The target is a DUF3304 domain-containing protein from Pseudomonadota.

Target sequence: MSKQLSSLAQHALLIAIAFWISGCSAAPPENLPTPIEGYNHTSAAINRFTVNGGGGPNIGPHQGGGKQNCCVSLPMKWRPGLRAVVEWEKDPDPFASQYWPQPRYSDAWSKAAAEHETHYTHHRAVVELPPYDKVGAVVVHFLPCDQVKVIASIYVYGHPQYAIKEPLNMEEPKTCQNG

Starting minibinder: DDNLGITLIYSEKKDEDGKTVSTRTLIQQKDEDGNYYNIYMHKVEISKKDEDYEEIEDLFEDMMEAVEDGDEEKFEELFEEFIEESKDYIEEAQ

Backbone model:
Amino acid sequence: MSKQLSSLAQHALLIAIAFWISGCSAAPPENLPTPIEGYNHTSAAINRFTVNGGGGPNIGPHQGGGKQNCCVSLPMKWRPGLRAVVEWEKDPDPFASQYWPQPRYSDAWSKAAAEHETHYTHHRAVVELPPYDKVGAVVVHFLPCDQVKVIASIYVYGHPQYAIKEPLNMEEPKTCQNG
Amino acid sequence: DDNLGITLIYSEKKDEDGKTVSTRTLIQQKDEDGNYYNIYMHKVEISKKDEDYEEIEDLFEDMMEAVEDGDEEKFEELFEEFIEESKDYIEEAQ
Repeated sequence: MSKQLSSLAQHALLIAIAFWISGCSAAPPENLPTPIEGYNHTSAAINRFTVNGGGGPNIGPHQGGGKQNCCVSLPMKWRPGLRAVVEWEKDPDPFASQYWPQPRYSDAWSKAAAEHETHYTHHRAVVELPPYDKVGAVVVHFLPCDQVKVIASIYVYGHPQYAIKEPLNMEEPKTCQNG
Repeated sequence: DDNLGITLIYSEKKDEDGKTVSTRTLIQQKDEDGNYYNIYMHKVEISKKDEDYEEIEDLFEDMMEAVEDGDEEKFEELFEEFIEESKDYIEEAQ
């Protein structure tokens, strides 16, 4: 009787230890290296951008997708208070070079290019990251009047479940007003 | 909960020497329906900047930090100070 009780207690202890160890093996919430993608809904060019320091691609007017840069770290599970800091440089007149003096790289051409660069604008935004079930990619949407939206999504732009519904060819207001 | 529903957007234009010549600040708040609306928009031409403008820039950086930290009480205090310090520039920008 005592031997059988000791054997049952020993097996129950080993089962409890294995259960306890399995329960204690839960890792902290993981962060995932997440690709960065962008869409530009404006008539300006996005020369370059970052999300939390991770670099995104150059994006022409009314263009986007098809390129992903590595990477920004996102938690696997969304929580309230997640933020993205987006920085970008904008060229408001991306086709101006067609009017510059020729030949290319002459002194006159280079002066025109330097003057053009003085029209670039520089932007930084702190935005809320909306809830996501699965990370997928971080997608930045550049909108008229220097607005920006950031999502994490497994869906592609244009999918019915994709959160951003604005079309790439948006009308841009002549002046940016309080709404 | 850290969710303030605040978006801050800072824009600047620089000259050939890298000196800032104008800035634009946009602050948006999320409404009950989840749409963002502007609560502040201001443009400054730096030719009208004085010594107090550096304080305005510092306040804006502190507001960005408060939003990043989810500190609503700190953001509200800084925003009141930012509006008060910015009012002379708001009149000139219009």

Every structure here is predicted, and every binding outcome is computed from those models rather than measured.

Binder Y10, in the first strand, shares a backbone hydrogen bond with target R124. What does Y10R do to the parent sequence, meaning the best design so far?

Result: The modelled interaction gets weaker, and the variant has no reliable pose. Arginine has the same backbone groups, so the tyrosine side chain probably helps position the strand.

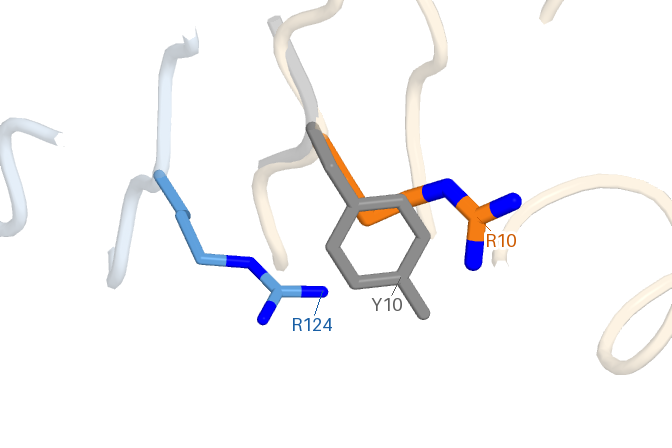
Y10R overlaid on the parent pose near target R124, with the old side chain gray, the new one orange and the target blue. These views use one predicted model apiece and draw its polar contacts as dashes; the text counts only contacts that most of the models share.

In the binder's third strand, M41 rests against target Q177 and N178. How does the aromatic replacement M41F fare?

Result: The calculation finds little difference, and methionine stays. The variant's placement is uncertain, so contacts cannot explain the tie.

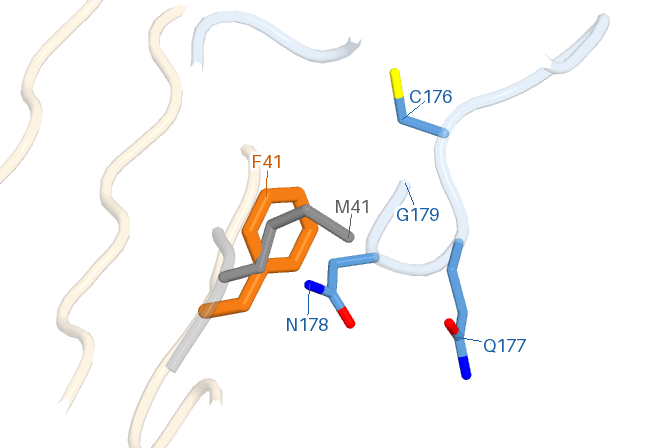
M41F beside target C176, Q177, N178 and G179.

Binder L8 pairs its first-strand backbone with target V126. What follows from L8I?

Result: This mutation is disfavored by the calculation, and no dependable pose emerges. Both residues are hydrophobic, so moving the branch closer to the backbone may disturb local packing.

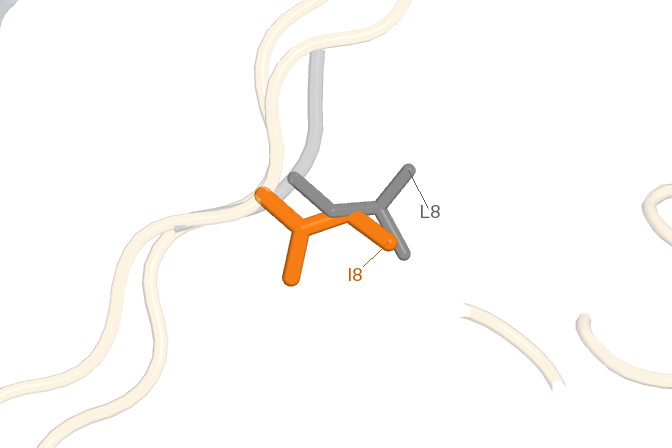
L8I, with no target residue near enough to draw.

What happens when Y10P puts proline where the binder's backbone bonds to target R124?

Result: Predicted binding weakens, with no clear docking arrangement. Proline lacks an amide hydrogen and restricts the backbone, which likely disrupts strand pairing.

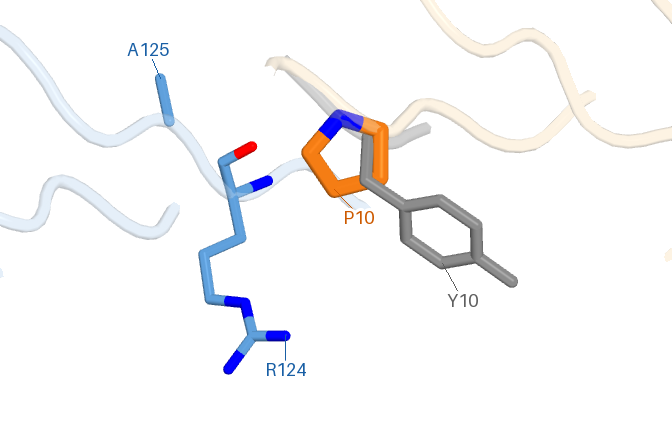
Y10P overlaid on the parent pose, with target R124 and A125.

Binder S11, in the first strand, lies against target H123 and hydrogen-bonds to it. How does S11Q compare?

Result: The calculation prefers the parent sequence and cannot place the variant reliably. Glutamine can also form hydrogen bonds, but may be too long for serine's geometry.

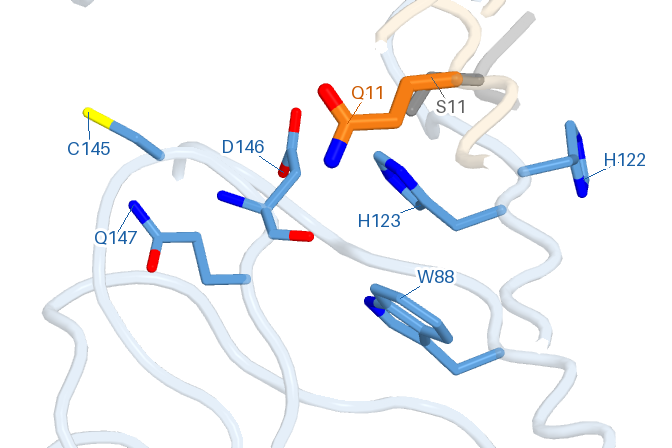
S11Q on the parent pose, among target residues including H122, H123 and D146.

Y10D places an acid at the binder position whose backbone pairs with target R124. What is the effect?

Result: The modelled interaction is weaker and the pose uncertain. Any attraction to arginine apparently fails to make up for losing tyrosine, which suits strands better than aspartate does.

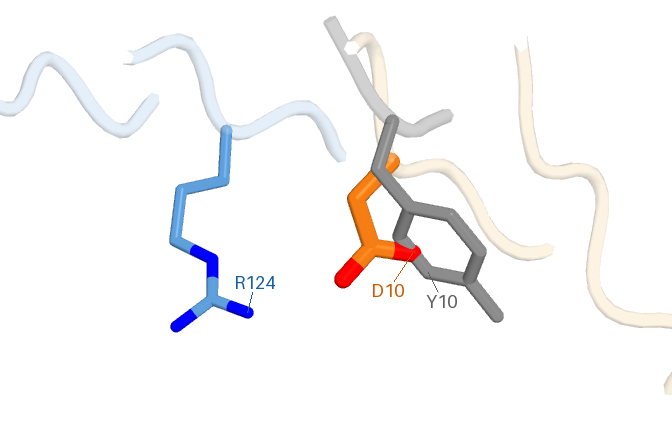
Y10D superimposed on the parent pose beside target R124.

From the second strand, binder R24 forms a salt bridge with target D146. What comes of reversing its charge with R24E?

Result: The reversal is disfavored by the calculation, leaving the starting design as the parent sequence. No trustworthy pose is found, though repulsion from D146 is a plausible cause.

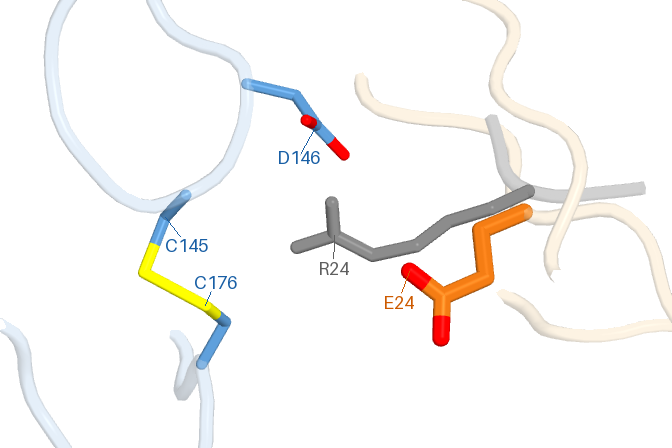
R24E on the parent pose, with target C145, D146 and C176.

Binder K14, late in the first strand, leans on target H122. What does shortening it with K14S do?

Result: The modelled interaction gets much stronger, and this variant becomes the parent sequence. S14 only grazes target T118, but the pose shifts. Binder I6 gains a backbone hydrogen bond to target E128, binder E12 settles against H122, and binder R24 bonds to the backbone of target C145. The R24 salt bridge to D146 is lost, as is the packing of binder E16 and M41 against target T118 and Q177, respectively. Removing the long lysine may let the whole strand seat better.

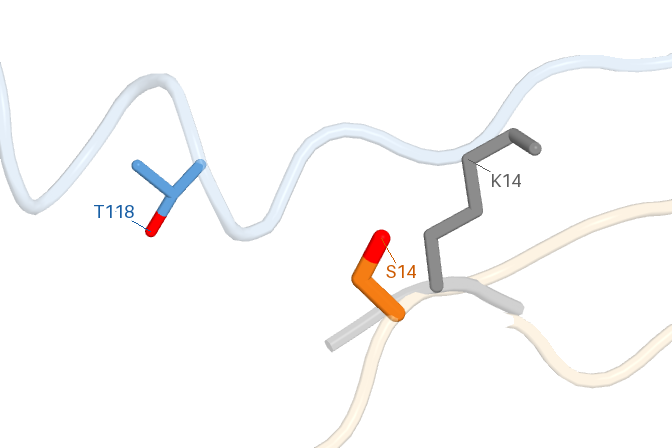
K14S near target T118, with the previous binder overlaid on the new pose.

In a binder loop, G70 just brushes target R83. How does G70E change things?

Result: The calculation favors the mutation, which joins K14S in the parent sequence. E70 forms a salt bridge with target R79, and binder R24 gains a hydrogen bond to the backbone of target G179. The acid probably helps by complementing this basic patch.

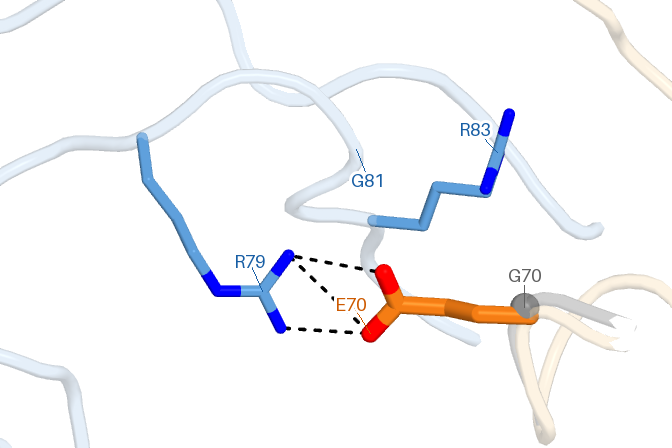
G70E with target R79, G81 and R83, the previous binder overlaid on the new pose.

Binder E76, in the second helix, has no consistent target contact. What about E76L?

Result: Predicted binding is essentially unchanged, so glutamate is kept. Leucine finds no regular partner either, which likely explains the indifference.

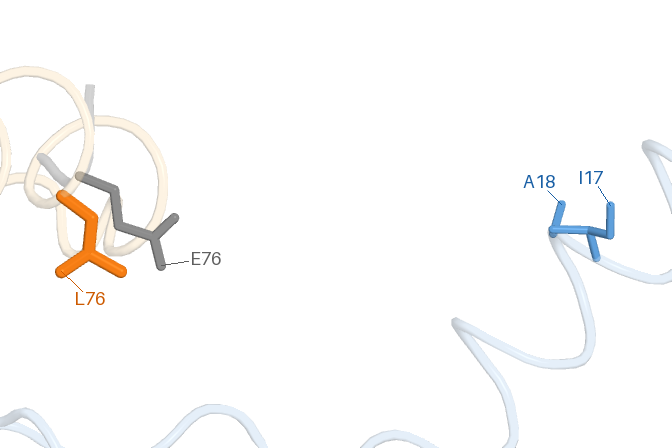
E76L with target I17 and A18.

Binder S11 still touches and hydrogen-bonds to target H123. How does S11Q behave alongside K14S and G70E?

Result: The modelled interaction becomes far weaker, without a reliable pose. Glutamine loses in both backgrounds, suggesting that this site suits a small side chain.

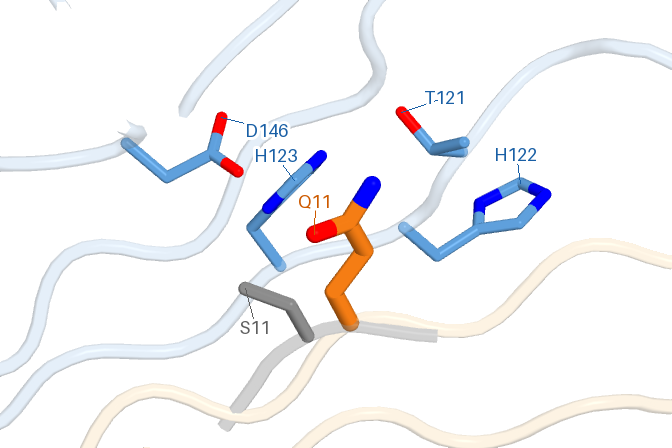
S11Q beside target T121, H122, H123 and D146.

Binder Y10 likewise retains its backbone bond to target R124. What does Y10P do in this parent sequence?

Result: It is heavily disfavored by the calculation, and its docking is unresolved. The adopted mutations apparently cannot compensate for proline in the paired strand.

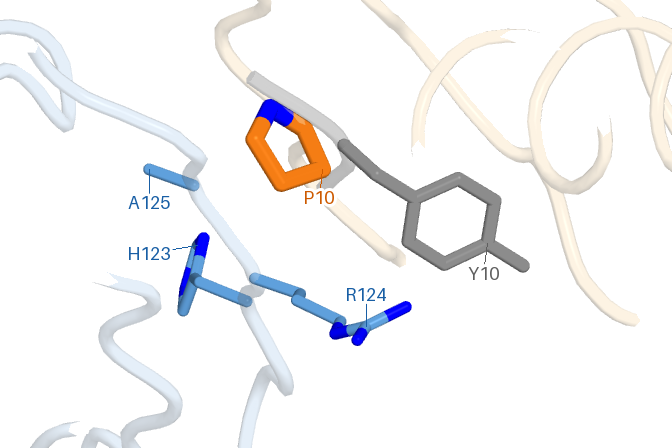
Y10P laid over the parent pose, with target H123, R124 and A125.

Binder Q28, in the second strand, makes only glancing contact with target E128. What does Q28R bring?

Result: Predicted binding falls sharply. Despite their opposite charges, R28 forms no lasting contact with E128, and binder Y36 stops packing against that residue. The longer arginine may disturb this neighboring contact.

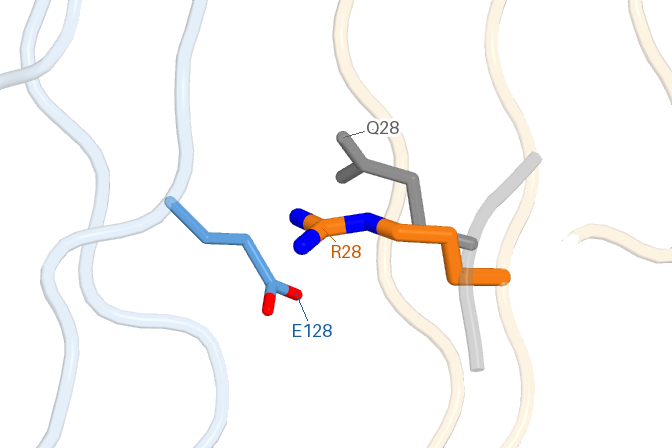
Q28R near target E128.

First-strand binder residue T7 sits against target V127. How does the bulkier T7W perform?

Result: The calculation strongly disfavors it. W7 touches V127 and also target K149, but binder Y36 again loses its packing against target E128. The large ring may rearrange its surroundings at a cost that outweighs the added contact.

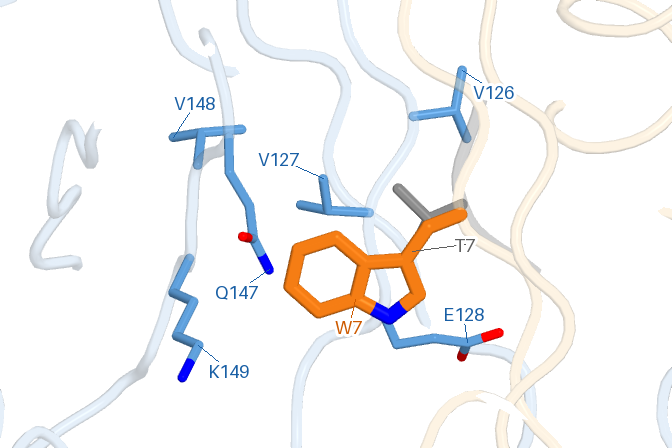
T7W among target residues including V127, E128 and K149.

Y10E puts a longer acid than aspartate at the binder position paired with target R124. What is the outcome?

Result: A much weaker interaction is predicted. The backbone bond survives, but the pose shifts. Binder I6 loses its bond to target E128, binder E12 its packing against target H122, and binder E68 its salt bridge with R124. As with the other replacements here, losing tyrosine seems to unsettle the strand's placement.

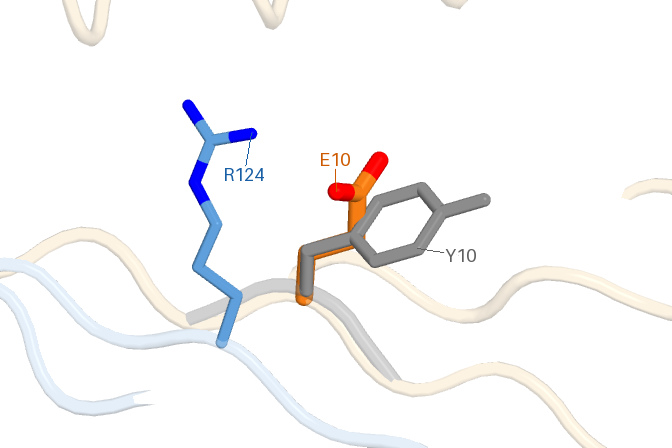
Y10E beside target R124.

What happens when S11P replaces the binder serine that touches and hydrogen-bonds to target H123?

Result: The modelled interaction weakens greatly, with no convincing pose. Proline removes the hydroxyl and probably distorts the strand.

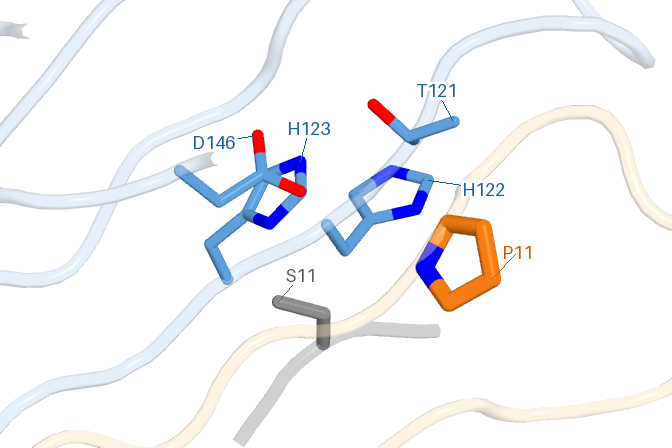
S11P on the parent pose, with target T121, H122, H123 and D146.

The best design overall is K14S/G70E, with a confidently modelled interface and far stronger predicted binding than the start.

Final sequence: DDNLGITLIYSEKSDEDGKTVSTRTLIQQKDEDGNYYNIYMHKVEISKKDEDYEEIEDLFEDMMEAVEDEDEEKFEELFEEFIEESKDYIEEAQ

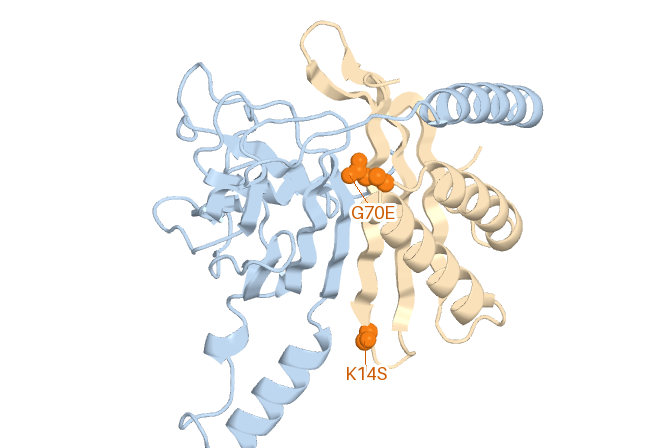
The final complex, with the target pale blue, the binder pale orange and the K14S/G70E side chains as orange spheres.

For this target, the predictions favor a binder strand whose L8, Y10 and E12 pair backbone to backbone with target V126, R124 and H122. Among the residues tried along it, they prefer compact threonine at 7, leucine at 8, aromatic tyrosine at 10, and small, polar serine at 11 and 14. Around the strand, binder M64 supplies hydrophobic packing, Y36 rests against target E128, and the acids E68 and E70 meet target R124 and R79.

The calculations argue against proline at binder positions 10 and 11, charge at 10, extra bulk at 7 or 11, glutamate at 24 and arginine at 28. They favor adding complementary charge in the loop at 70 while leaving the strand pairing and its neighboring packing intact.